# Side-chain requirements of a nanobody against a bacterial (2Fe-2S)-binding protein

The site on this bacterial (2Fe-2S)-binding protein poses a mixed chemical problem. Formed mostly from loops, it presents positive charges, polar groups and nonpolar side chains, so a binder must bury hydrophobic surface while compensating for the water it displaces.

Target sequence: MPKLTVQDIGTVDVESGTRLVTALKEHGGDPLHRCGGNARCTTCRVEFISGEPEKITQAEQDKLESQGNMGKFRLSCQCLVEDDMHVKVLMPFADSGLDDPGPKLEDQITPQAVWITK

Starting nanobody: QVQLVESGGGVVQPGRSLRLSCAASGFISFIQFSGWYRQAPGKQRELVASISNDGITINYADSVKGRFTISRDNSKNTMYLQMNSLKPEDTAVYYCATSYDTELREEFVAHWGQGTQVTVSS

Computed backbone of the complex, before any changes:
């Protein structure tokens, strides 16, 4: 099982293919996801310390490029845990001062993933 | 929490200037974008100007380009809107807004101010 290390929180074993935003939510990182995990915002952003996947969804690339953010961070709602990773949650719900981290997340990547290599 | 306090609104003649201020306090370290919206009577609220926390990315509505200037003073946690060459069409309630997102979009605004009235009339 891949190991997911969440900076300043800990390390857990995660089933391969788990949506990264969901794994973070369940294991203590709990990022904001104000658009509901649809690559319509960037509040689910993470920094990869190691293990950043080479692939990216078209929706993620489009969103990051539209704001000039390619290479600065990734959208955890658009990533899968398939290998060992070490990530830092850049916008944790606990630190946000908001009442709610965002709409319910689907188990699968939404919109339907169109994978590309960046 | 975050509190936003607007000031600087008022009644002025066309062609004159006003400067709006928005002072932020509380847990402000996660704010990534701030800006101004305005709403005229009977109209939808519209983005006027936005500025990133580092001051590098700035956007203006087409209707205010060349007349309005957004800026910030991070030592005072205060954002400003300098409004020059005011027109009657600029009459509205002006709201400051903040976002944790890397852009300012109304549906994802985290915090709103209470609003300050700007009236431009002869």
């Amino acid at each position: 099982m891949p190991k997911l290390t969440v900076q300043d929180i800990g390390t857990v074993d995660v089933e391969s293919g788990t949506r990264l935003v969901t794994a973070l939510k369940e294991h203590g990182g709990d990022p904001l996801h104000r658009c509901g995990g649809n690559a319509r915002c960037t509040t689910c952003r993470v920094e990869f310390i190691s293990g950043e996947p080479e692939k990216i969804t078209q929706a993620e690339q489009d969103k990051l490029e539209s704001q000039g953010n390619m290479g600065k961070f990734r959208l955890s709602c658009q990533c899968l845990v398939e290998d060992d990773m070490h990530v830092k949650v850049l916008m944790p719900f606990a630190d946000s001062g908001l009442d709610d981290p965002g709409p319910k997340l689907e188990d699968q990547i939404t919109p339907q993933a169109v994978w590309i290599t960046k | 929490q975050v509190q936003l306090v607007e000031s600087g609104g008022g009644v002025v003649q066309p062609g004159r200037s006003l400067r709006l201020s928005c002072a932020a306090s509380g847990f402000i370290s996660f704010i990534q974008f701030s800006g101004w919206y305005r709403q005229a009577p009977g109209k939808q609220r519209e983005l006027v100007a936005s500025i990133s926390n580092d001051g590098i990315t700035i956007n203006y509505a087409d209707s205010v380009k060349g007349r309005f200037t957004i800026s910030r003073d991070n030592s005072k946690n205060t954002m400003y809107l300098q409004m020059n060459s005011l027109k009657p069409e600029d009459t509205a309630v002006y709201y400051c807004a903040t976002s944790y997102d890397t852009e300012l979009r109304e549906e994802f605004v985290a915090h709103w101010g209470q609003g300050t009235q700007v009236t431009v009339s002869s």

Every structure and binding outcome described here is computed, not measured. Numbering is sequential along each chain and follows no antibody scheme.

In the starting model, CDR3 supplies most of the interface, with help from the nanobody's F30 in CDR1. Each step makes one mutation in the working design, the best sequence so far, and is judged against it.

## 1. Q32M

Q32M, in CDR1, is predicted to diminish binding. The glutamine only grazes target R45, yet with methionine the nanobody has no reliably modelled position. So slight a contact does not explain the loss, and Q32 stays.

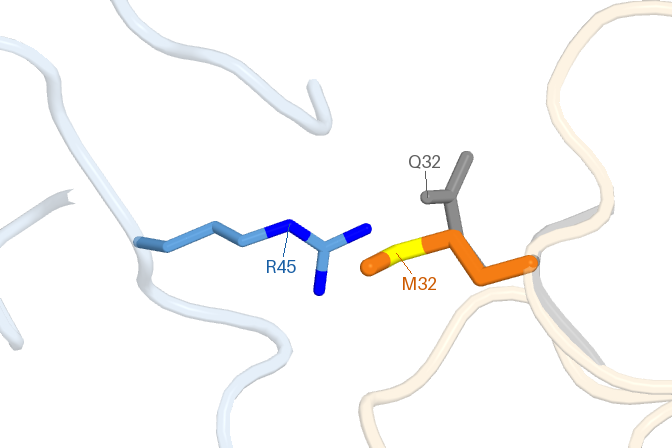
Q32M is overlaid on the earlier pose near target R45, with the old side chain gray, the new one orange and the target blue. Only one of the repeated predictions is pictured each time, with dashes for its possible hydrogen bonds; some don't hold up in repeat predictions, and the text doesn't count them.

## 2. F30L

F30L, also in CDR1, is predicted to boost binding and enters the working design. Leucine rests against target M91 and D95, as phenylalanine does, but contacts shift elsewhere. The backbone of binder V109 gains a hydrogen bond to target R34, and binder H111 meets target G97. Binder Y100 moves its hydrogen bond from the backbone of target S96 to that of G97 and leaves M91, while binder E103 stops packing against target Q67. The smaller side chain may let CDR3 settle differently.

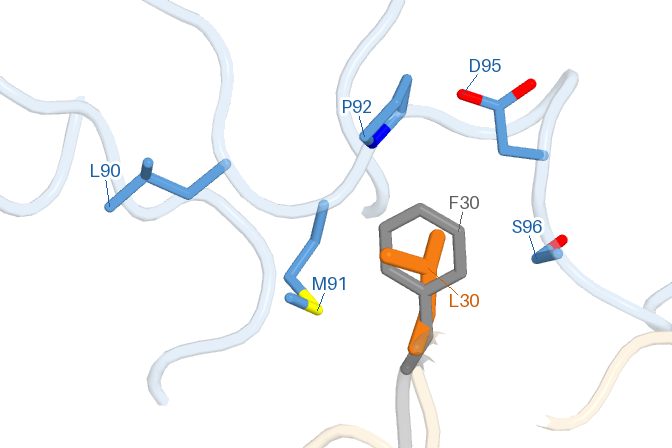
F30L is shown with target L90, M91, P92, D95 and S96.

## 3. E103H

With E103H in CDR3, the nanobody is expected to be a much weaker binder. Glutamate forms a salt bridge with target K63 and a hydrogen bond with Q67, both helical residues, whereas the variant has no dependable pose. Histidine, being mostly neutral, probably cannot replace the charge pair.

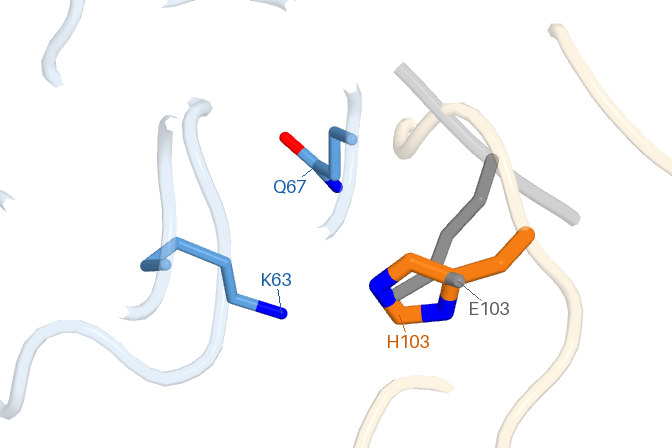
E103H is shown with target K63 and Q67.

## 4. E103W

E103W is predicted to diminish binding sharply. Tryptophan offers a broad surface but no negative charge for target K63, and no convincing complex emerges. Both replacements point to a need for the carboxylate, so E103 is retained.

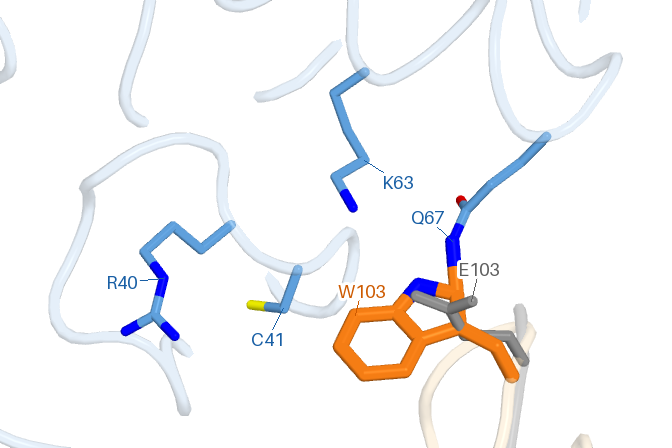
E103W is shown with target R40, C41, K63 and Q67.

## 5. Y100T

The CDR3 mutation Y100T leaves predicted binding essentially unchanged. Tyrosine lies against target L32, S96 and L98 and hydrogen-bonds to the G97 backbone. Threonine touches target L32 and M91, and keeps the bond from its own backbone to target R45.

Binder F27 and L30 gain contacts with target G97 and S96, respectively, while binder H111 loses its contact. These changes may roughly cancel, and the working design keeps Y100.

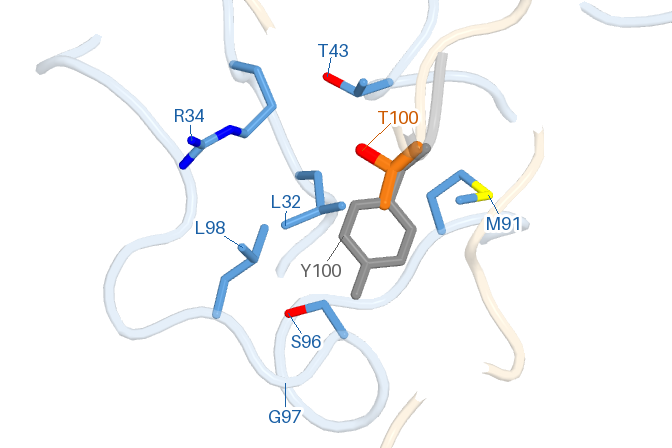
Y100T is shown with target L32, M91, S96, G97, L98 and nearby residues.

## 6. T102N

A much weaker binder is expected from T102N in CDR3. Threonine hydrogen-bonds to target T42 and Q67 and sits against F73. Asparagine bonds to target R45 and Q67 but gives up T42 and F73. Binder Y100, E103 and V109 each lose a hydrogen bond too, although L30 and Y100 gain some packing. The amide may be a poor match for the aromatic face of target F73, unsettling the loop. The mutation is dropped.

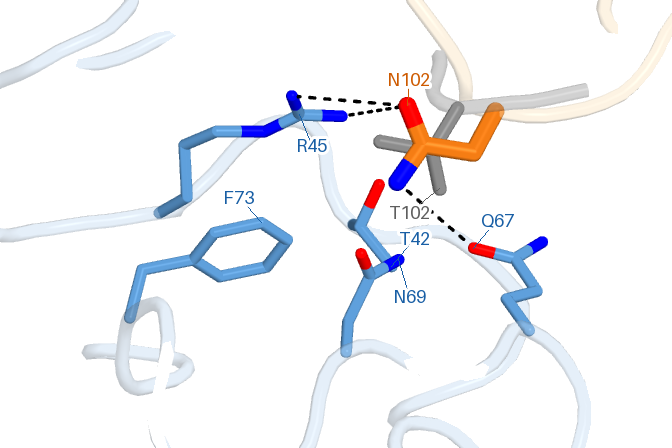
T102N is shown with target T42, R45, Q67, N69 and F73.

## 7. D101N

D101N, in CDR3, is predicted to diminish binding greatly. Aspartate contacts target C41 and hydrogen-bonds to both the backbone and side chain of T42. Asparagine has nearly the same shape, yet the variant cannot be placed with confidence. This suggests that the site needs the charge or both acceptor oxygens, and D101 remains.

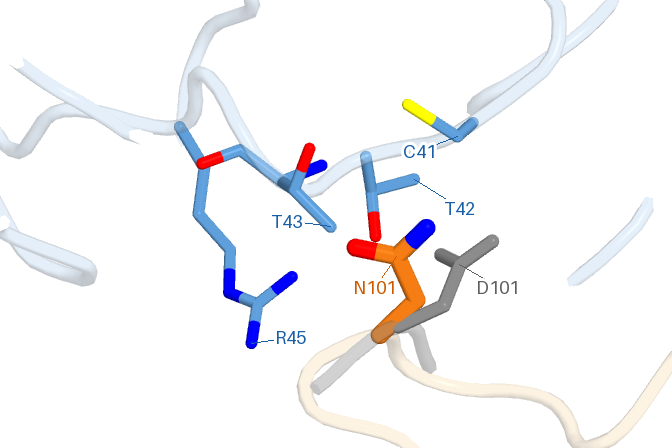
D101N is overlaid on the earlier pose beside target C41, T42, T43 and R45.

## 8. F108Y

The CDR3 variant F108Y is expected to be a far weaker binder and is set aside. Phenylalanine nestles against target R34, C35, R40 and C41, and tyrosine keeps all but R40. The added hydroxyl may crowd this patch or be costly to strip of water.

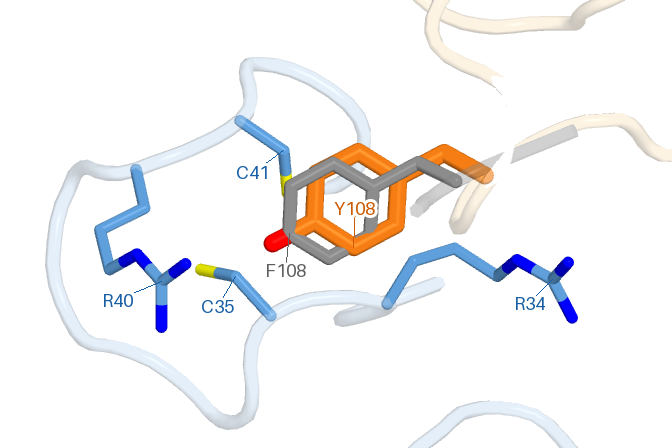
F108Y is shown with target R34, C35, R40 and C41.

## 9. H111L

Near the end of CDR3, H111L is predicted to diminish binding. Histidine touches target G97, while leucine finds no lasting partner. The hydrogen bond from binder Y100 returns from target G97 to S96, its M91 contact reappears, and binder V109 loses its bond to target R34. This undoes much of the rearrangement in step 2, suggesting that H111, which is kept, helps support it.

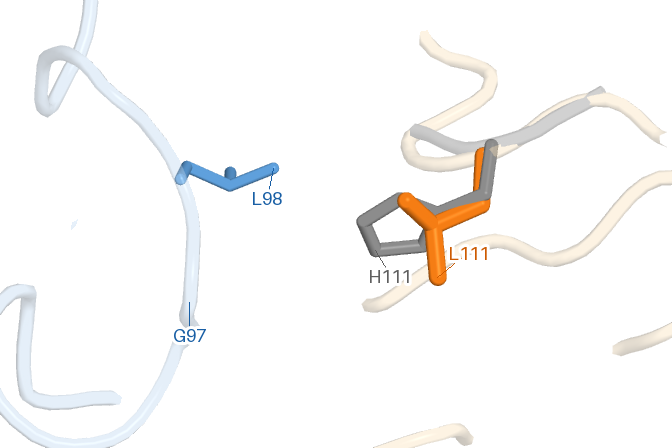
H111L is shown with target G97 and L98.

## 10. A110F

A110F, in CDR3, is expected to give a much weaker binder. Alanine only brushes target R34 and L98, and with phenylalanine the binding geometry becomes uncertain. Sparse contact need not mean free space: the ring may clash or reshape the loop. Alanine stays.

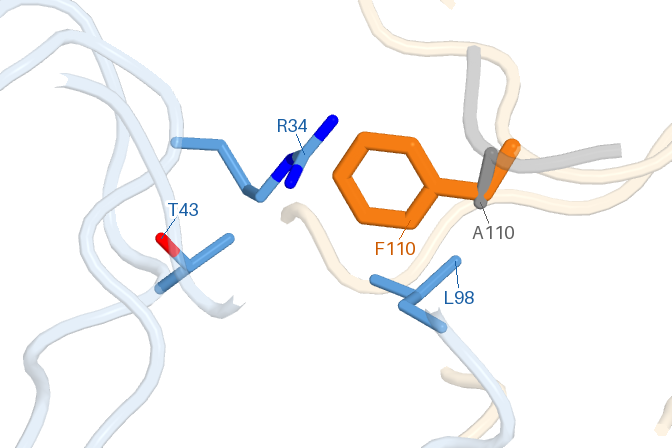
A110F is shown with target R34, T43 and L98.

## 11. L30I

In CDR1, L30I is predicted to diminish binding severely. Leucine lies against target M91 and D95, but its isomer yields no trustworthy pose and is discarded. Since size and hydrophobicity hardly differ, the likely cause is that isoleucine branches at the β-carbon, next to the backbone.

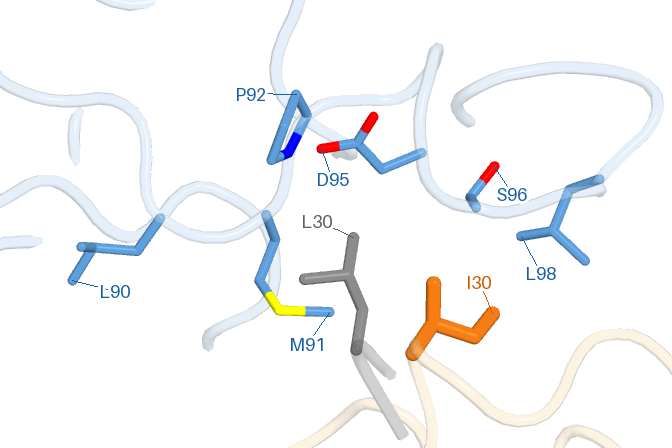
L30I is shown with target L90, M91, P92, D95, S96 and L98.

## 12. T102Y

A stronger binder is expected from T102Y, which joins F30L in the working design. Tyrosine gives up threonine's hydrogen bonds to target T42 and Q67, keeps the F73 contact and adds packing against R45. Binder D101 now bonds to target Q67, binder Y100 regains target M91, and binder L30 loses target D95.

An aromatic ring plausibly suits a position flanked by arginine and phenylalanine. Both asparagine and tyrosine lose the bonds to target T42, so nonpolar packing better explains their opposite outcomes.

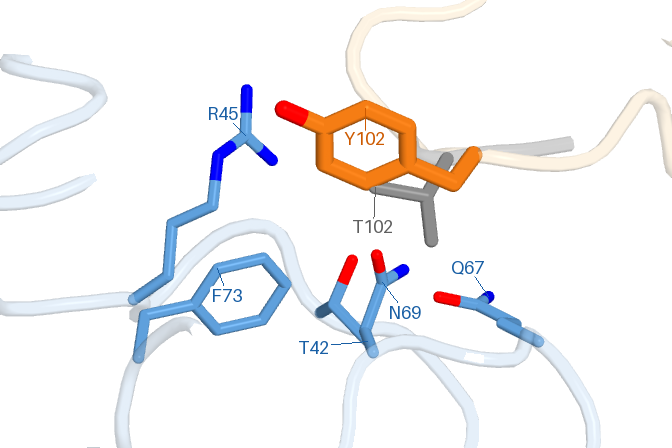
T102Y is shown with target T42, R45, Q67, N69 and F73.

## 13. F108Y

Repeated with Y102 in the nanobody, F108Y is again predicted to diminish binding greatly. Phenylalanine still contacts target R34, C35, R40 and C41, and this time the variant has no well-defined pose. The hydroxyl appears unwelcome in either background, and F108 is retained.

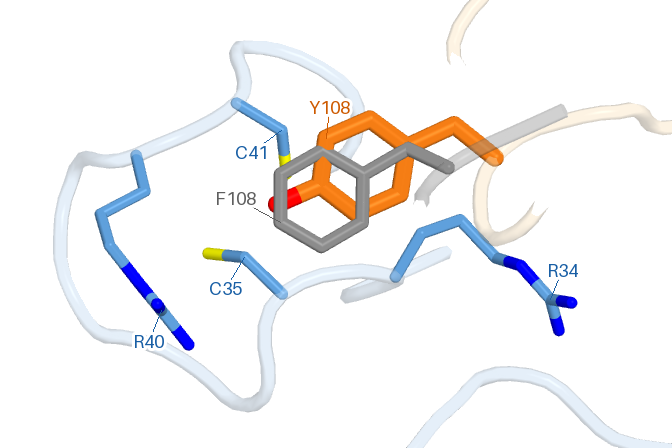
F108Y is shown among target R34, C35, R40 and C41.

## 14. Y100A

With Y100A, the nanobody is expected to be a far weaker binder. Alanine preserves the backbone bond to target R45 but loses the G97 bond and all packing against L32, M91, S96 and L98. Binder V109 also loses its bond to target R34, though binder L30 gains target D95 and S96.

Threonine, tolerated in the earlier background, still reaches target L32 and M91, so covering this nonpolar patch may matter more than having a ring. Y100 stays.

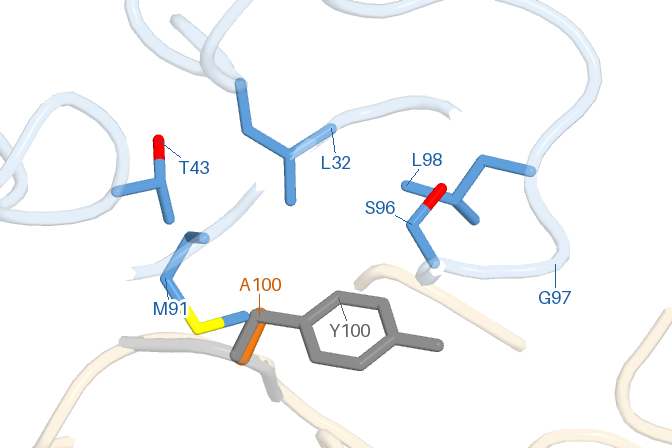
Y100A is shown with target L32, T43, M91, S96, G97 and L98.

## 15. L30M

L30M is predicted to diminish binding and is not adopted. Leucine now contacts only target M91, whereas methionine also reaches D95 and S96. The wider contact does not explain the decline, though ordering a flexible side chain may cost more than it returns.

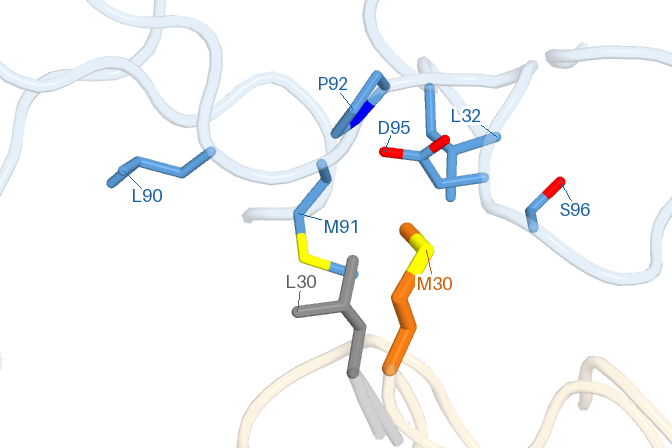
L30M is shown with target L32, L90, M91, P92, D95 and S96.

## 16. E107Q

The CDR3 mutation E107Q is expected to make a much weaker binder. Glutamate forms a salt bridge with target R40, and its neutral counterpart leaves the nanobody without a credible placement. Because the shapes are so similar, charge is probably what counts. E107 is kept.

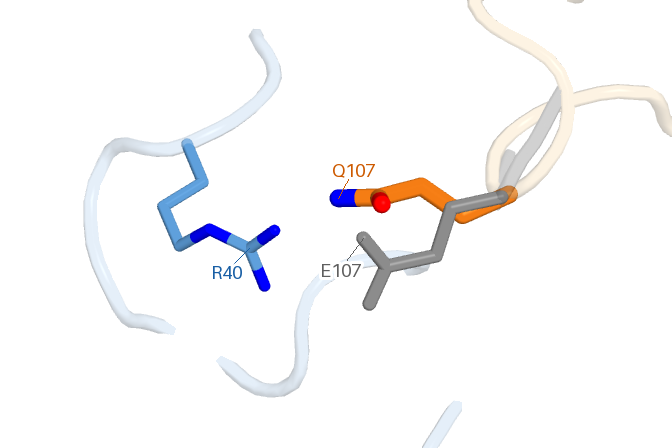
E107Q is overlaid on the earlier pose beside target R40.

## 17. D101V

D101V is predicted to diminish binding steeply. In the working design, aspartate sits against target C41 and T42 and hydrogen-bonds to T42 and Q67. Valine's side chain can form no such bonds, which probably explains why no reliable complex is modelled. The mutation is rejected.

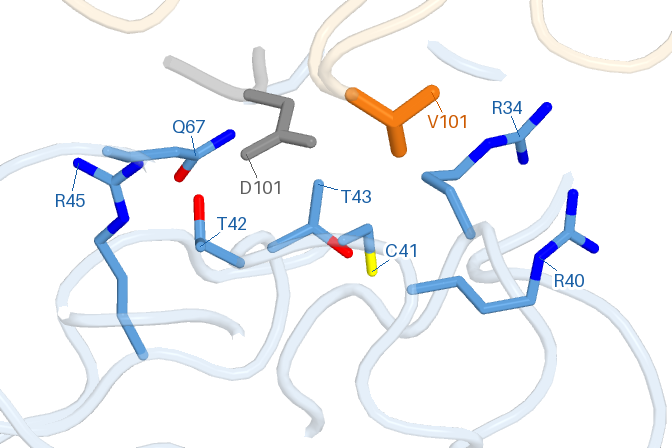
D101V is shown with target C41, T42, T43, Q67 and nearby arginines.

## 18. L30V

A far weaker binder is expected from L30V. Leucine's contact with target M91 gives way to an uncertain pose, so L30 stays. Valine is shorter and shares isoleucine's β-branch, supporting the inference that this position tolerates bulk near the backbone poorly.

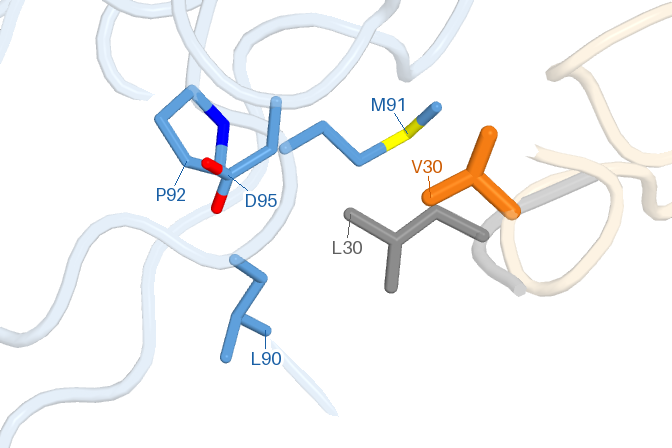
L30V is shown with target L90, M91, P92 and D95.

## 19. D101R

D101R is predicted to diminish binding drastically and is not carried forward. It replaces the compact acceptor for target T42 and Q67 with a long cation in an arginine-rich site, and the variant cannot be positioned reliably. Together, asparagine, valine and arginine suggest a specific need for a carboxylate.

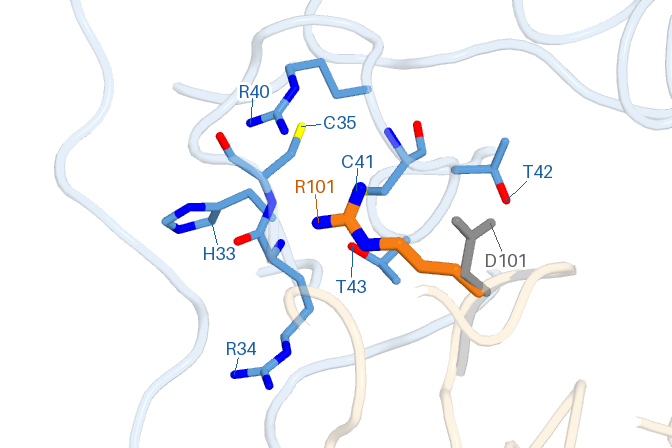
D101R is overlaid on the earlier pose among target H33, R34, C35, R40, C41, T42 and T43.

## The resulting design

The best design overall carries F30L and T102Y. It is expected to be a much stronger binder than the starting nanobody, and its interface is modelled with confidence.

Final sequence: QVQLVESGGGVVQPGRSLRLSCAASGFISLIQFSGWYRQAPGKQRELVASISNDGITINYADSVKGRFTISRDNSKNTMYLQMNSLKPEDTAVYYCATSYDYELREEFVAHWGQGTQVTVSS

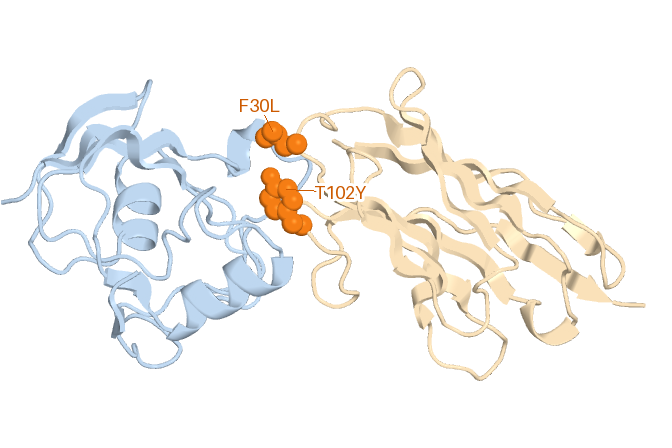
The whole complex is shown with the target pale blue, the nanobody pale orange and the side chains from F30L and T102Y as orange spheres.

## What this target asks of a binder

The predictions favor an interface carried by CDR3, with acidic side chains at three positions. Binder D101 accepts hydrogen bonds from target T42 and Q67, binder E103 pairs with target K63, and binder E107 pairs with target R40.

Around these, they favor well-fitted packing: an unsubstituted phenyl ring at binder position 108 against target R34, C35, R40 and C41, and tyrosine at 102 against target R45 and F73. Binder position 100 appears to need enough side chain to reach the patch around target L32 and M91, which tyrosine or threonine supplies. In CDR1, leucine at 30 is the best partner tried for target M91.

The predictions argue against removing any of the three negative charges, adding a hydroxyl at 108, placing asparagine at 102 or trimming 100 to alanine. They also disfavor β-branched residues and, less strongly, methionine at 30. Even at lightly engaged binder positions, Q32, A110 and H111 are preferred to the more hydrophobic replacements tried.